Fitting a nanobody to a DUF3846 protein

A surface that mixes charged side chains, nonpolar patches and exposed backbone poses a chemical problem: a binder must cover the oily parts while making up for the water it strips from the polar ones. Here that surface belongs to a DUF3846 domain-containing protein from Bacillota.

Target sequence: MKCLLIRPGQQPEEAVISDDLQSIQRFLGGPVEAIPFSLDWAAILSNANGPFHEEAEPNRVHKGEMIYGPFLVVGAARTRYKSLNAEQMERYKDMFRLDGDGE

Starting nanobody, the first lead: QVQLVESGGGLVQAGGSLRLSCGASGTSFKIILMGWYRQASGKQRELVASIASSGGTKYADSVKGRFTISRDNAKNTVYLQMNSLKPEDTAVYYCKAYFLRRGSVYPYWGQGTQVTVSS

The predicted pose of the binder on its target:
């Protein structure tokens, strides 16, 4: 599935990963936590052990909560994850885009 | 412009102590995490210790009980007290700070300070 990968300190990056849970867990380095977007068919997938993970780096704040380590933005349906469409891809790239030097 | 300035490195005999300092300047943004990393010649950079703005600390197993991290939030300064130094602690020590700005976390590195422990 076509998604966004957001690593600590880096710009959002387009990625293609398998949509099965085991592949997502291997990619994130642990059990998956899903945080849905309220008004869209999309979700953040992150390592559920994020703040306790040995190499956890703070990444982004979403809905007042810190996300640690790399995370994915994926399309979501009621029973499965799917590719982001082109509009979602650009909108979430913009949402998680880093500004220039942290002024 | 954000700047991290390390100090306190040098040459010390095994069993000795050093105290590293790192001051952050050039921003009013919240520093949510500060830490020390080290890189020995020919090796990858590794975390030594970190301290959150809340006071939570984390240590590499190789330094637990010998090294202590602390911070002064008013001065945006982090310290690393290194006791019972061993030759394997020889490395360039880098300060790292994480700034929160508009929901994004921005990491910055210091220039590094050499620590050399002679046998």
């Amino acid at each position: 599935m076509k998604c966004l990968l957001i690593r600590p300190g880096q710009q959002p990056e387009e990625a293609v990963i398998s949509d099965d849970l085991q592949s997502i867990q291997r990619f994130l380095g642990g059990p998956v936590e899903a945080i849905p977007f309220s008004l869209d068919w999309a979700a953040i997938l992150s390592n559920a052990n994020g703040p306790f993970h040995e190499e956890a780096e703070p990444n982004r704040v979403h809905k007042g909560e810190m996300i640690y380590g790399p995370f994915l933005v994926v399309g979501a349906a009621r029973t499965r994850y799917k590719s982001l469409n082109a509009e979602q891809m650009e909108r979430y790239k913009d949402m998680f885009r880093l500004d220039g030097d942290g002024e | 412009q954000v700047q991290l300035v390390e100090s306190g490195g040098g040459l010390v005999q095994a069993g000795g102590s050093l105290r590293l300092s790192c001051g952050a300047s050039g921003t009013s943004f919240k520093i949510i995490l500060m830490g020390w990393y080290r890189q020995a010649s020919g090796k990858q950079r590794e975390l030594v210790a970190s301290i959150a703005s809340s006071g939570g600390t984390k240590y590499a197993d190789s330094v637990k009980g010998r090294f202590t991290i602390s911070r002064d939030n008013a001065k945006n300064t982090v310290y690393l007290q290194m006791n019972s130094l061993k030759p394997e602690d020889t490395a360039v020590y880098y300060c790292k700070a994480y700034f929160l700005r508009r929901g994004s976390v921005y990491p910055y590195w210091g220039q590094g300070t050499q620590v050399t422990v002679s046998s």

All structures and binding effects here are computed, not measured. Numbering runs sequentially along each chain and follows no antibody scheme. Mutations are always in the binder, whose binding loops are CDR1 to CDR3, and target residues are marked as such. Each variant is made from the current lead, the best design so far.

1. Tyr106 in CDR3 rests against target Leu98 and hydrogen-bonds to the backbone of target Asp99. Should we expect mutating tyrosine 106 to leucine to leave binding intact, or change it? The prediction is a large change for the worse. No reliable complex emerges, perhaps because leucine supplies neither the flat ring nor the polar group.

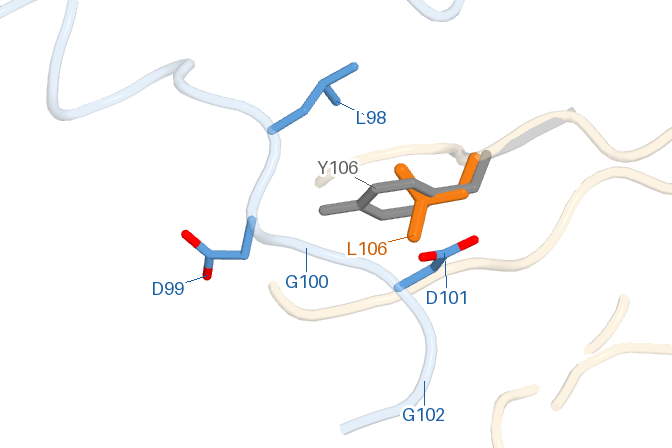
Tyrosine 106 to leucine near target Leu98 and Asp99, with the old side chain gray, the new one orange and target residues blue. These views use one predicted model apiece and draw its polar contacts as dashes; some don't hold up in repeat predictions, and the text doesn't count them.

2. Tyr98 in CDR3 lies against target Glu57 and Pro58, hydrogen-bonding to the glutamate. Were the binder to carry tyrosine 98 to phenylalanine, how would it fare? Likely on par with the current lead, which stays. The ring keeps both contacts without the hydrogen bond, suggesting that the hydroxyl adds little.

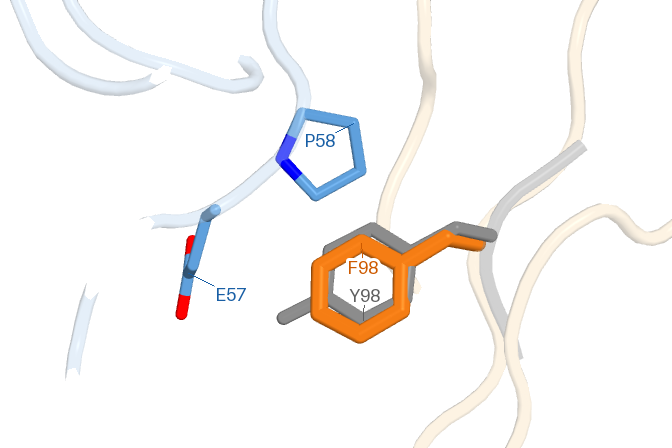
Tyrosine 98 to phenylalanine beside target Glu57 and Pro58.

3. Tyr98 meets target Glu57 and Pro58, while Leu100 in CDR3 grazes target Val61. Will the target be bound less tightly after tyrosine 98 to aspartate and leucine 100 to proline? Yes, far less tightly, by prediction. The binder finds no dependable placement. Aspartate may repel target Glu57, and proline may distort the loop.

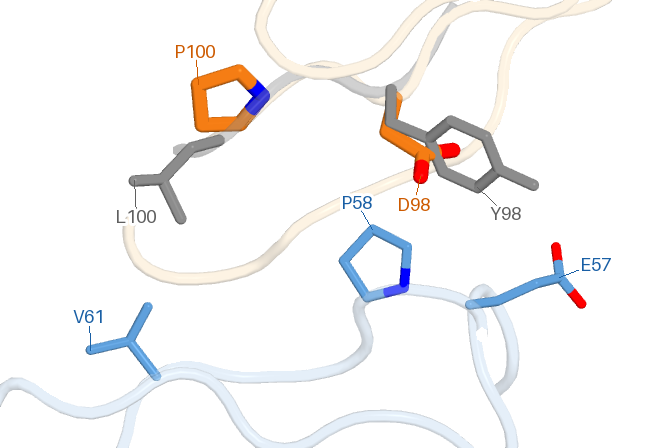
Tyrosine 98 to aspartate and leucine 100 to proline, overlaid on the lead's pose, with target Glu57, Pro58 and Val61.

4. Leu33 in CDR1 sits against target Pro58. Assume leucine 33 to glutamine is introduced: is binding predicted to drop? No, it is predicted to stay level, and the lead is unchanged. Glutamine only brushes that proline, so close packing here seems dispensable.

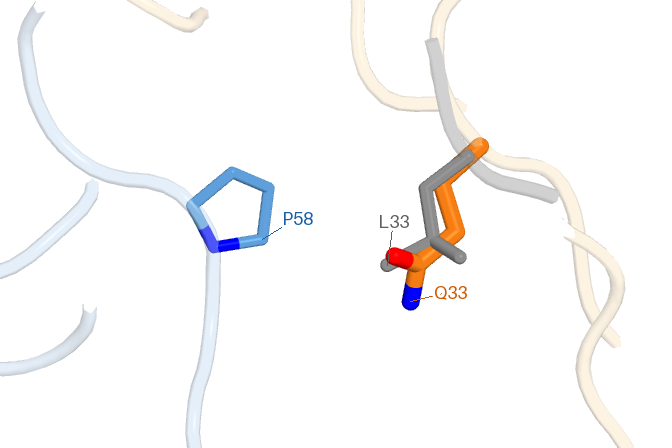
Leucine 33 to glutamine beside target Pro58.

5. In CDR3, Gly103 shares a backbone hydrogen bond with target Val61, and Ser104 skims target Asn59, Arg60, Arg97 and Leu98. Do glycine 103 to proline and serine 104 to aspartate give the target a stronger partner? No, a much weaker one is predicted, with no trustworthy bound structure. Proline lacks an amide hydrogen and restricts the backbone, which may spoil the pairing, though aspartate could also contribute.

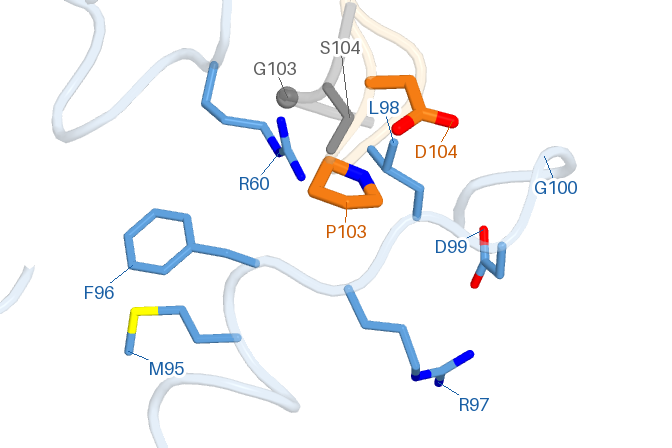
Glycine 103 to proline and serine 104 to aspartate near target Arg60 and Met95 through Gly100.

6. Lys58 in CDR2 hydrogen-bonds to the backbone of target Glu54, Tyr98 covers target Glu57 and Pro58, and Leu100 and Ser104 make glancing contacts. Would lysine 58 to arginine, tyrosine 98 to arginine, leucine 100 to phenylalanine and serine 104 to phenylalanine disrupt binding? Yes, modelled binding is severely disrupted. No convincing complex forms. Crowding is plausible, but no one mutation can be blamed.

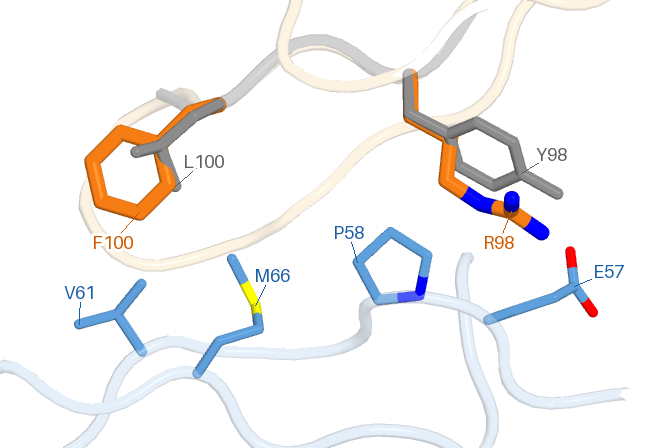
Tyrosine 98 to arginine and leucine 100 to phenylalanine, overlaid on the lead's pose, with target Glu57, Pro58, Val61 and Met66.

7. Tyr98 contacts target Glu57 and Pro58, and Ser104 sits loosely by target Arg60. Should we expect tyrosine 98 to phenylalanine with serine 104 to proline to change binding? Yes, much for the worse in the prediction, leaving the bound arrangement uncertain. Since phenylalanine alone is neutral, proline is the likely cause, perhaps by bending the backbone between two residues that pair with the target.

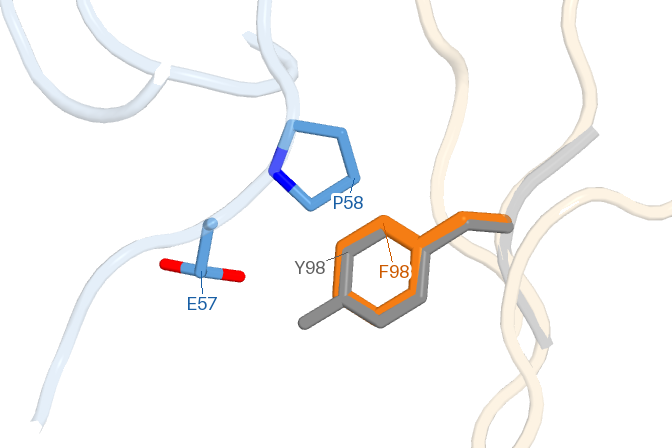
Tyrosine 98 to phenylalanine, overlaid on the lead's pose, with target Glu57 and Pro58.

8. Arg101 in CDR3 leans on target Glu103. With arginine 101 to leucine, how would the binder fare? Likely worse than the current lead. Leucine makes only faint contact with target Asp99, and the target's acidic tail probably prefers a positive neighbor.

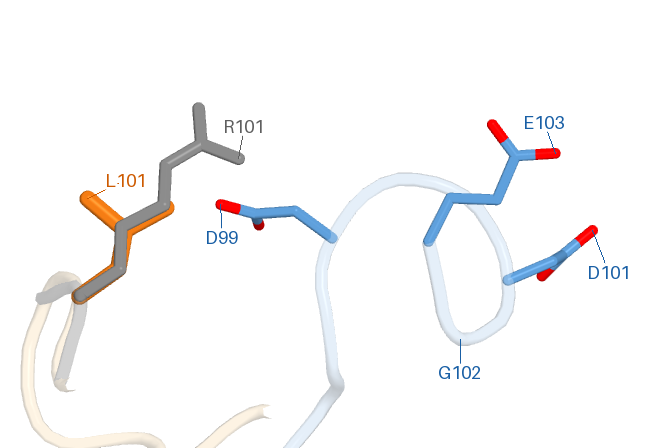
Arginine 101 to leucine near target Asp99, Asp101 and Glu103.

9. Gly103 pairs with the backbone of target Val61, and Ser104 lightly touches target Arg60 and its surroundings. Will binding be looser after glycine 103 to asparagine and serine 104 to alanine? No, it is predicted to be tighter, and this variant becomes the current lead. Asn103 keeps the pairing and adds a hydrogen bond to the backbone of target Met95, while Ala104 settles against target Arg60. Either could explain the gain.

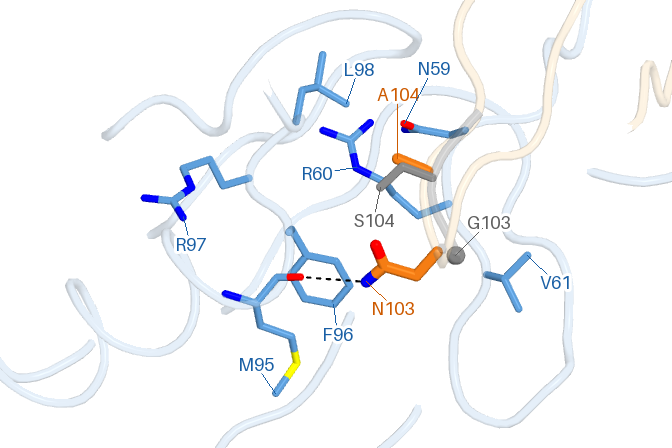
Glycine 103 to asparagine and serine 104 to alanine near target Arg60, Val61 and Met95.

10. Val105 in CDR3 nestles among target Pro58, Asn59 and Met66, pairing backbones with that asparagine. Tyr98 meets target Glu57 and Pro58, Leu100 grazes target Val61, and Asn103 bonds to target Val61 and Met95. Assume tyrosine 98 to phenylalanine, leucine 100 to phenylalanine, asparagine 103 to arginine and valine 105 to proline: is binding predicted to drop? Yes, steeply, with no credible complex. Proline may break the backbone pairing, although its effect is not isolated.

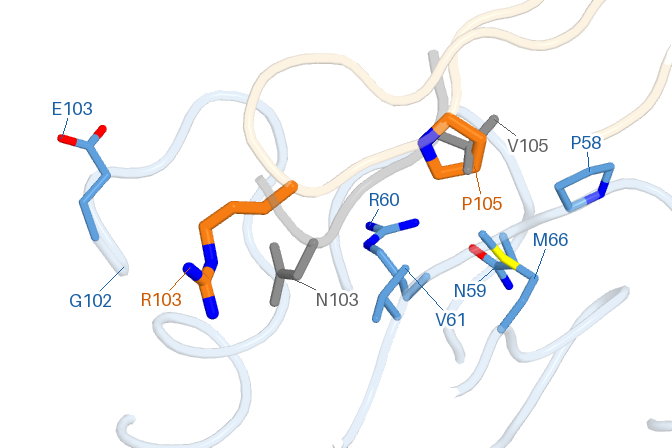
Valine 105 to proline and asparagine 103 to arginine near target Pro58 through Val61 and Met66.

11. In CDR1, Lys30 has no lasting target contact and Ile32 touches target Pro58. In CDR3, Tyr98 bonds to target Glu57 and Arg102 forms a salt bridge with target Asp99. Do lysine 30 to arginine, isoleucine 32 to valine, tyrosine 98 to phenylalanine and arginine 102 to glycine make a stronger partner? No, an equivalent one is predicted, so the lead stays. Val32 and Phe98 preserve the packing, while Arg30 and Gly102 have no stable partner. The lost salt bridge may be minor, or offset by the other mutations.

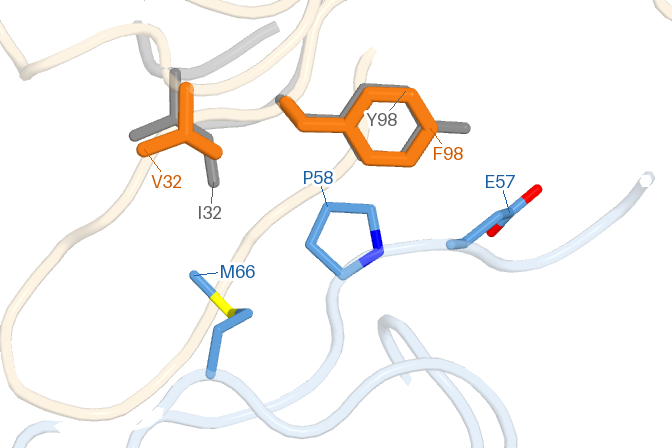
Tyrosine 98 to phenylalanine and isoleucine 32 to valine near target Glu57, Pro58 and Met66.

12. Ser54 in CDR2 makes no persistent contact, while Tyr98 meets target Glu57 and Pro58. Would serine 54 to glycine with tyrosine 98 to phenylalanine disrupt binding? No, computed binding looks undisturbed, and the lead is kept. Gly54 is likewise unengaged, and the ring at 98 again seems to suffice without its hydroxyl.

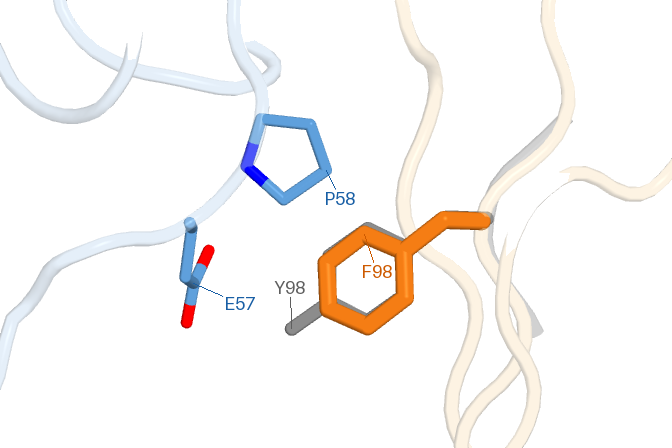
Tyrosine 98 to phenylalanine with target Glu57 and Pro58.

13. Leu33 now only brushes target Pro58, and Ala52 in CDR2 has no regular partner. Tyr98 meets target Glu57 and Pro58, and Tyr106 meets target Leu98 and Asp99. Should we expect leucine 33 to glutamine, alanine 52 to threonine, tyrosine 98 to phenylalanine and tyrosine 106 to histidine to change binding? Yes, for the better by prediction, and all four enter the current lead. Gln33 rests on target Pro58, Phe98 keeps its packing, His106 lies against target Leu98 and Asp99, and Thr52 stays unengaged. Framework Tyr37 gains a hydrogen bond to target Glu57, and Arg102 gains one to the backbone of target Arg97, despite their like charges. The interface may have resettled, with no single mutation clearly responsible.

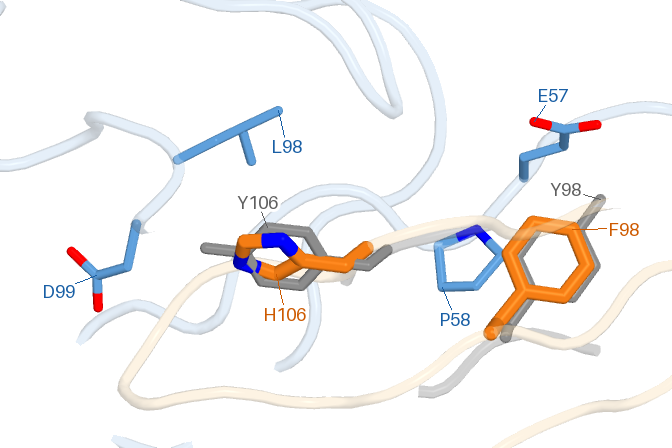
Tyrosine 106 to histidine and tyrosine 98 to phenylalanine near target Glu57, Pro58, Leu98 and Asp99.

14. Ile32 presses on target Pro58. Were the binder to carry isoleucine 32 to valine, how would it fare? Likely better than the current lead, which it replaces. The shorter side chain contacts target Met66 instead and may fit more comfortably. The same mutation is part of the neutral variant 11, so its benefit may depend on the surrounding residues.

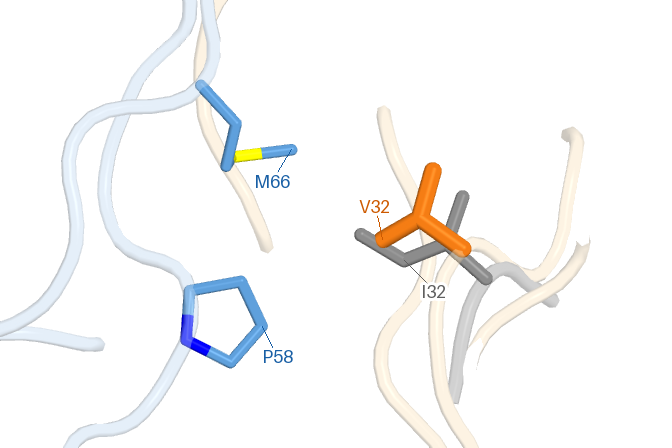
Isoleucine 32 to valine near target Pro58 and Met66.

15. Thr52 has no settled contact, while Val105 sits among target Pro58, Asn59 and Met66. Will the target be held less tightly after threonine 52 to proline and valine 105 to leucine? Yes, much less tightly, as modelled. Leu105 keeps valine's contacts and adds target Arg60, but Val32 loses target Met66 and Leu100 loses target Val61. Leucine may wedge the surfaces apart, or proline may reshape CDR2.

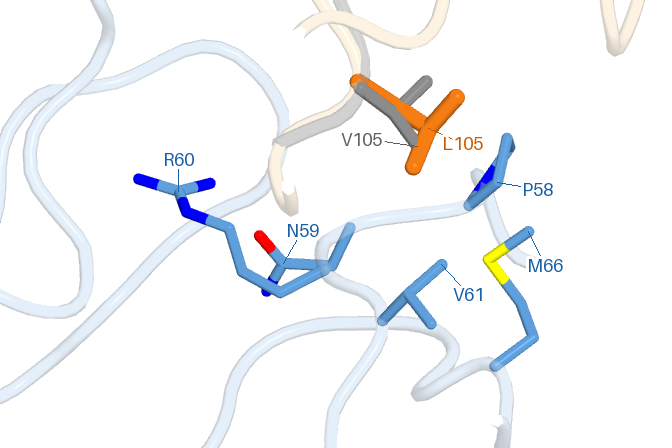
Valine 105 to leucine near target Pro58 through Val61 and Met66.

16. Phe98 touches target Glu57 and Pro58, Ala104 target Arg60 and Leu98, His106 target Leu98 and Asp99, and Pro107, also in CDR3, target Gly9. Assume phenylalanine 98 to tyrosine, alanine 104 to serine, histidine 106 to tyrosine and proline 107 to serine: is binding predicted to drop? Yes, sharply. Both tyrosines regain their hydrogen bonds and Asn103 closes against target Val61, but Ser104 loosens and Ser107 disengages. Val32, Tyr37 and Arg101 also lose target Met66, Glu57 and Asp99, respectively. The restored bonds apparently cannot repay these losses.

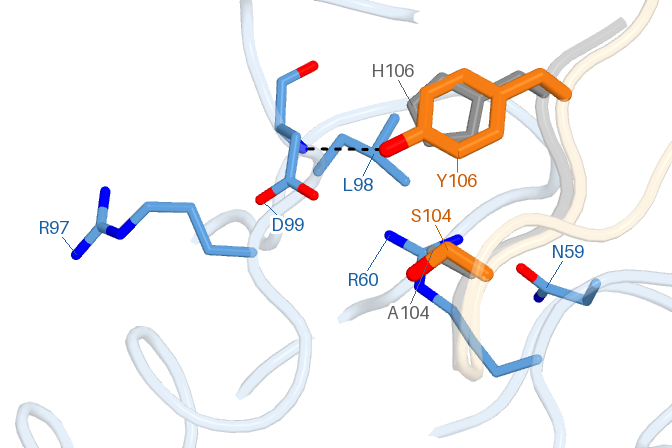
Alanine 104 to serine and histidine 106 to tyrosine near target Arg60, Leu98 and Asp99.

17. Lys58 now bonds to the backbone of target Pro51 and His53. Arg101 touches target Asp99, Ala104 target Arg60 and Leu98, and Pro107 target Gly9. Do lysine 58 to serine, arginine 101 to glutamate, alanine 104 to tryptophan and proline 107 to serine yield a stronger partner? No, a far weaker one is expected, and it cannot be placed reliably. Charge repulsion at 101, bulk at 104 and lost contacts may all contribute.

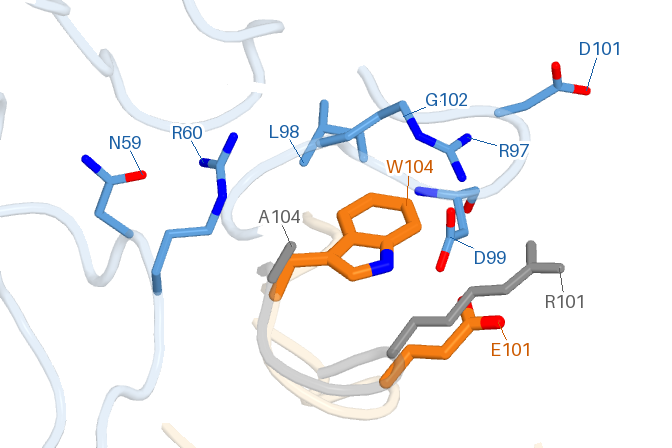
Alanine 104 to tryptophan and arginine 101 to glutamate near target Arg60, Leu98, Asp99 and Asp101.

18. Pro107 rests on target Gly9. Would proline 107 to tyrosine disrupt binding? Yes, predicted binding weakens. Tyrosine still reaches that glycine and Val32 gains target Pro58, but Arg102 loses a hydrogen bond to the backbone of target Met95. Proline's rigidity may help hold CDR3 in shape.

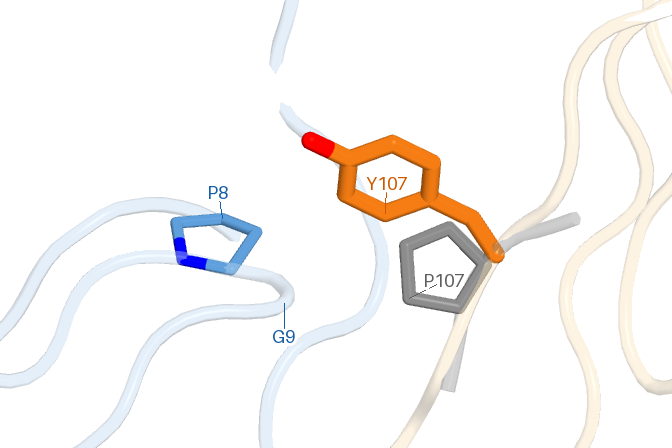
Proline 107 to tyrosine beside target Pro8 and Gly9.

The best design is variant 14, predicted to bind far better than the start through a confidently modelled interface. Its new residues are Val32, Gln33, Thr52, Phe98, Asn103, Ala104 and His106.

Final sequence: QVQLVESGGGLVQAGGSLRLSCGASGTSFKIVQMGWYRQASGKQRELVASITSSGGTKYADSVKGRFTISRDNAKNTVYLQMNSLKPEDTAVYYCKAFFLRRNAVHPYWGQGTQVTVSS

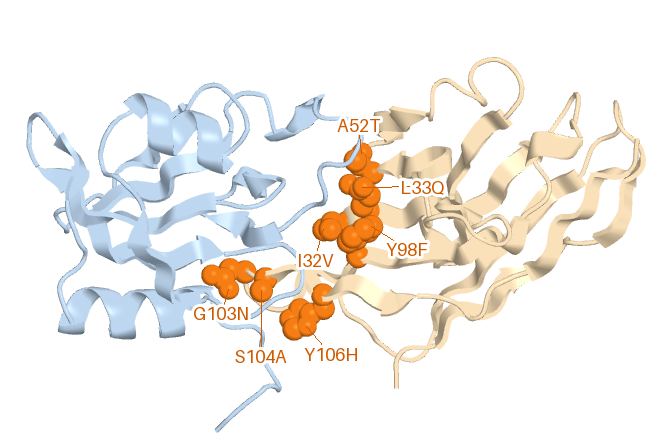
The whole final complex, with the target pale blue, the binder pale orange and side chains that differ from the start as orange spheres.

The predictions favor a CDR3 that pairs its backbone with target Val61 and Asn59 through positions 103 and 105. That stretch fares best with asparagine at 103, reaching target Met95, together with a small alanine at 104 and a compact valine at 105. Around it, they favor an aromatic ring at 98 over target Glu57 and Pro58, hydroxyl optional, a polar ring at 106 against target Leu98, proline at 107, and a positive side chain at 101 near the acidic tail. A short nonpolar residue at 32 meets target Met66, Tyr37 and Lys96 engage target Glu57, and Lys58 bonds to target backbone.

The predictions argue against leucine at 101 or 106 and against replacing Pro107. From combined mutations only, they also disfavor a charge at 98, extra bulk at 104 or 105, and new prolines in the binding loops, most clearly at 104.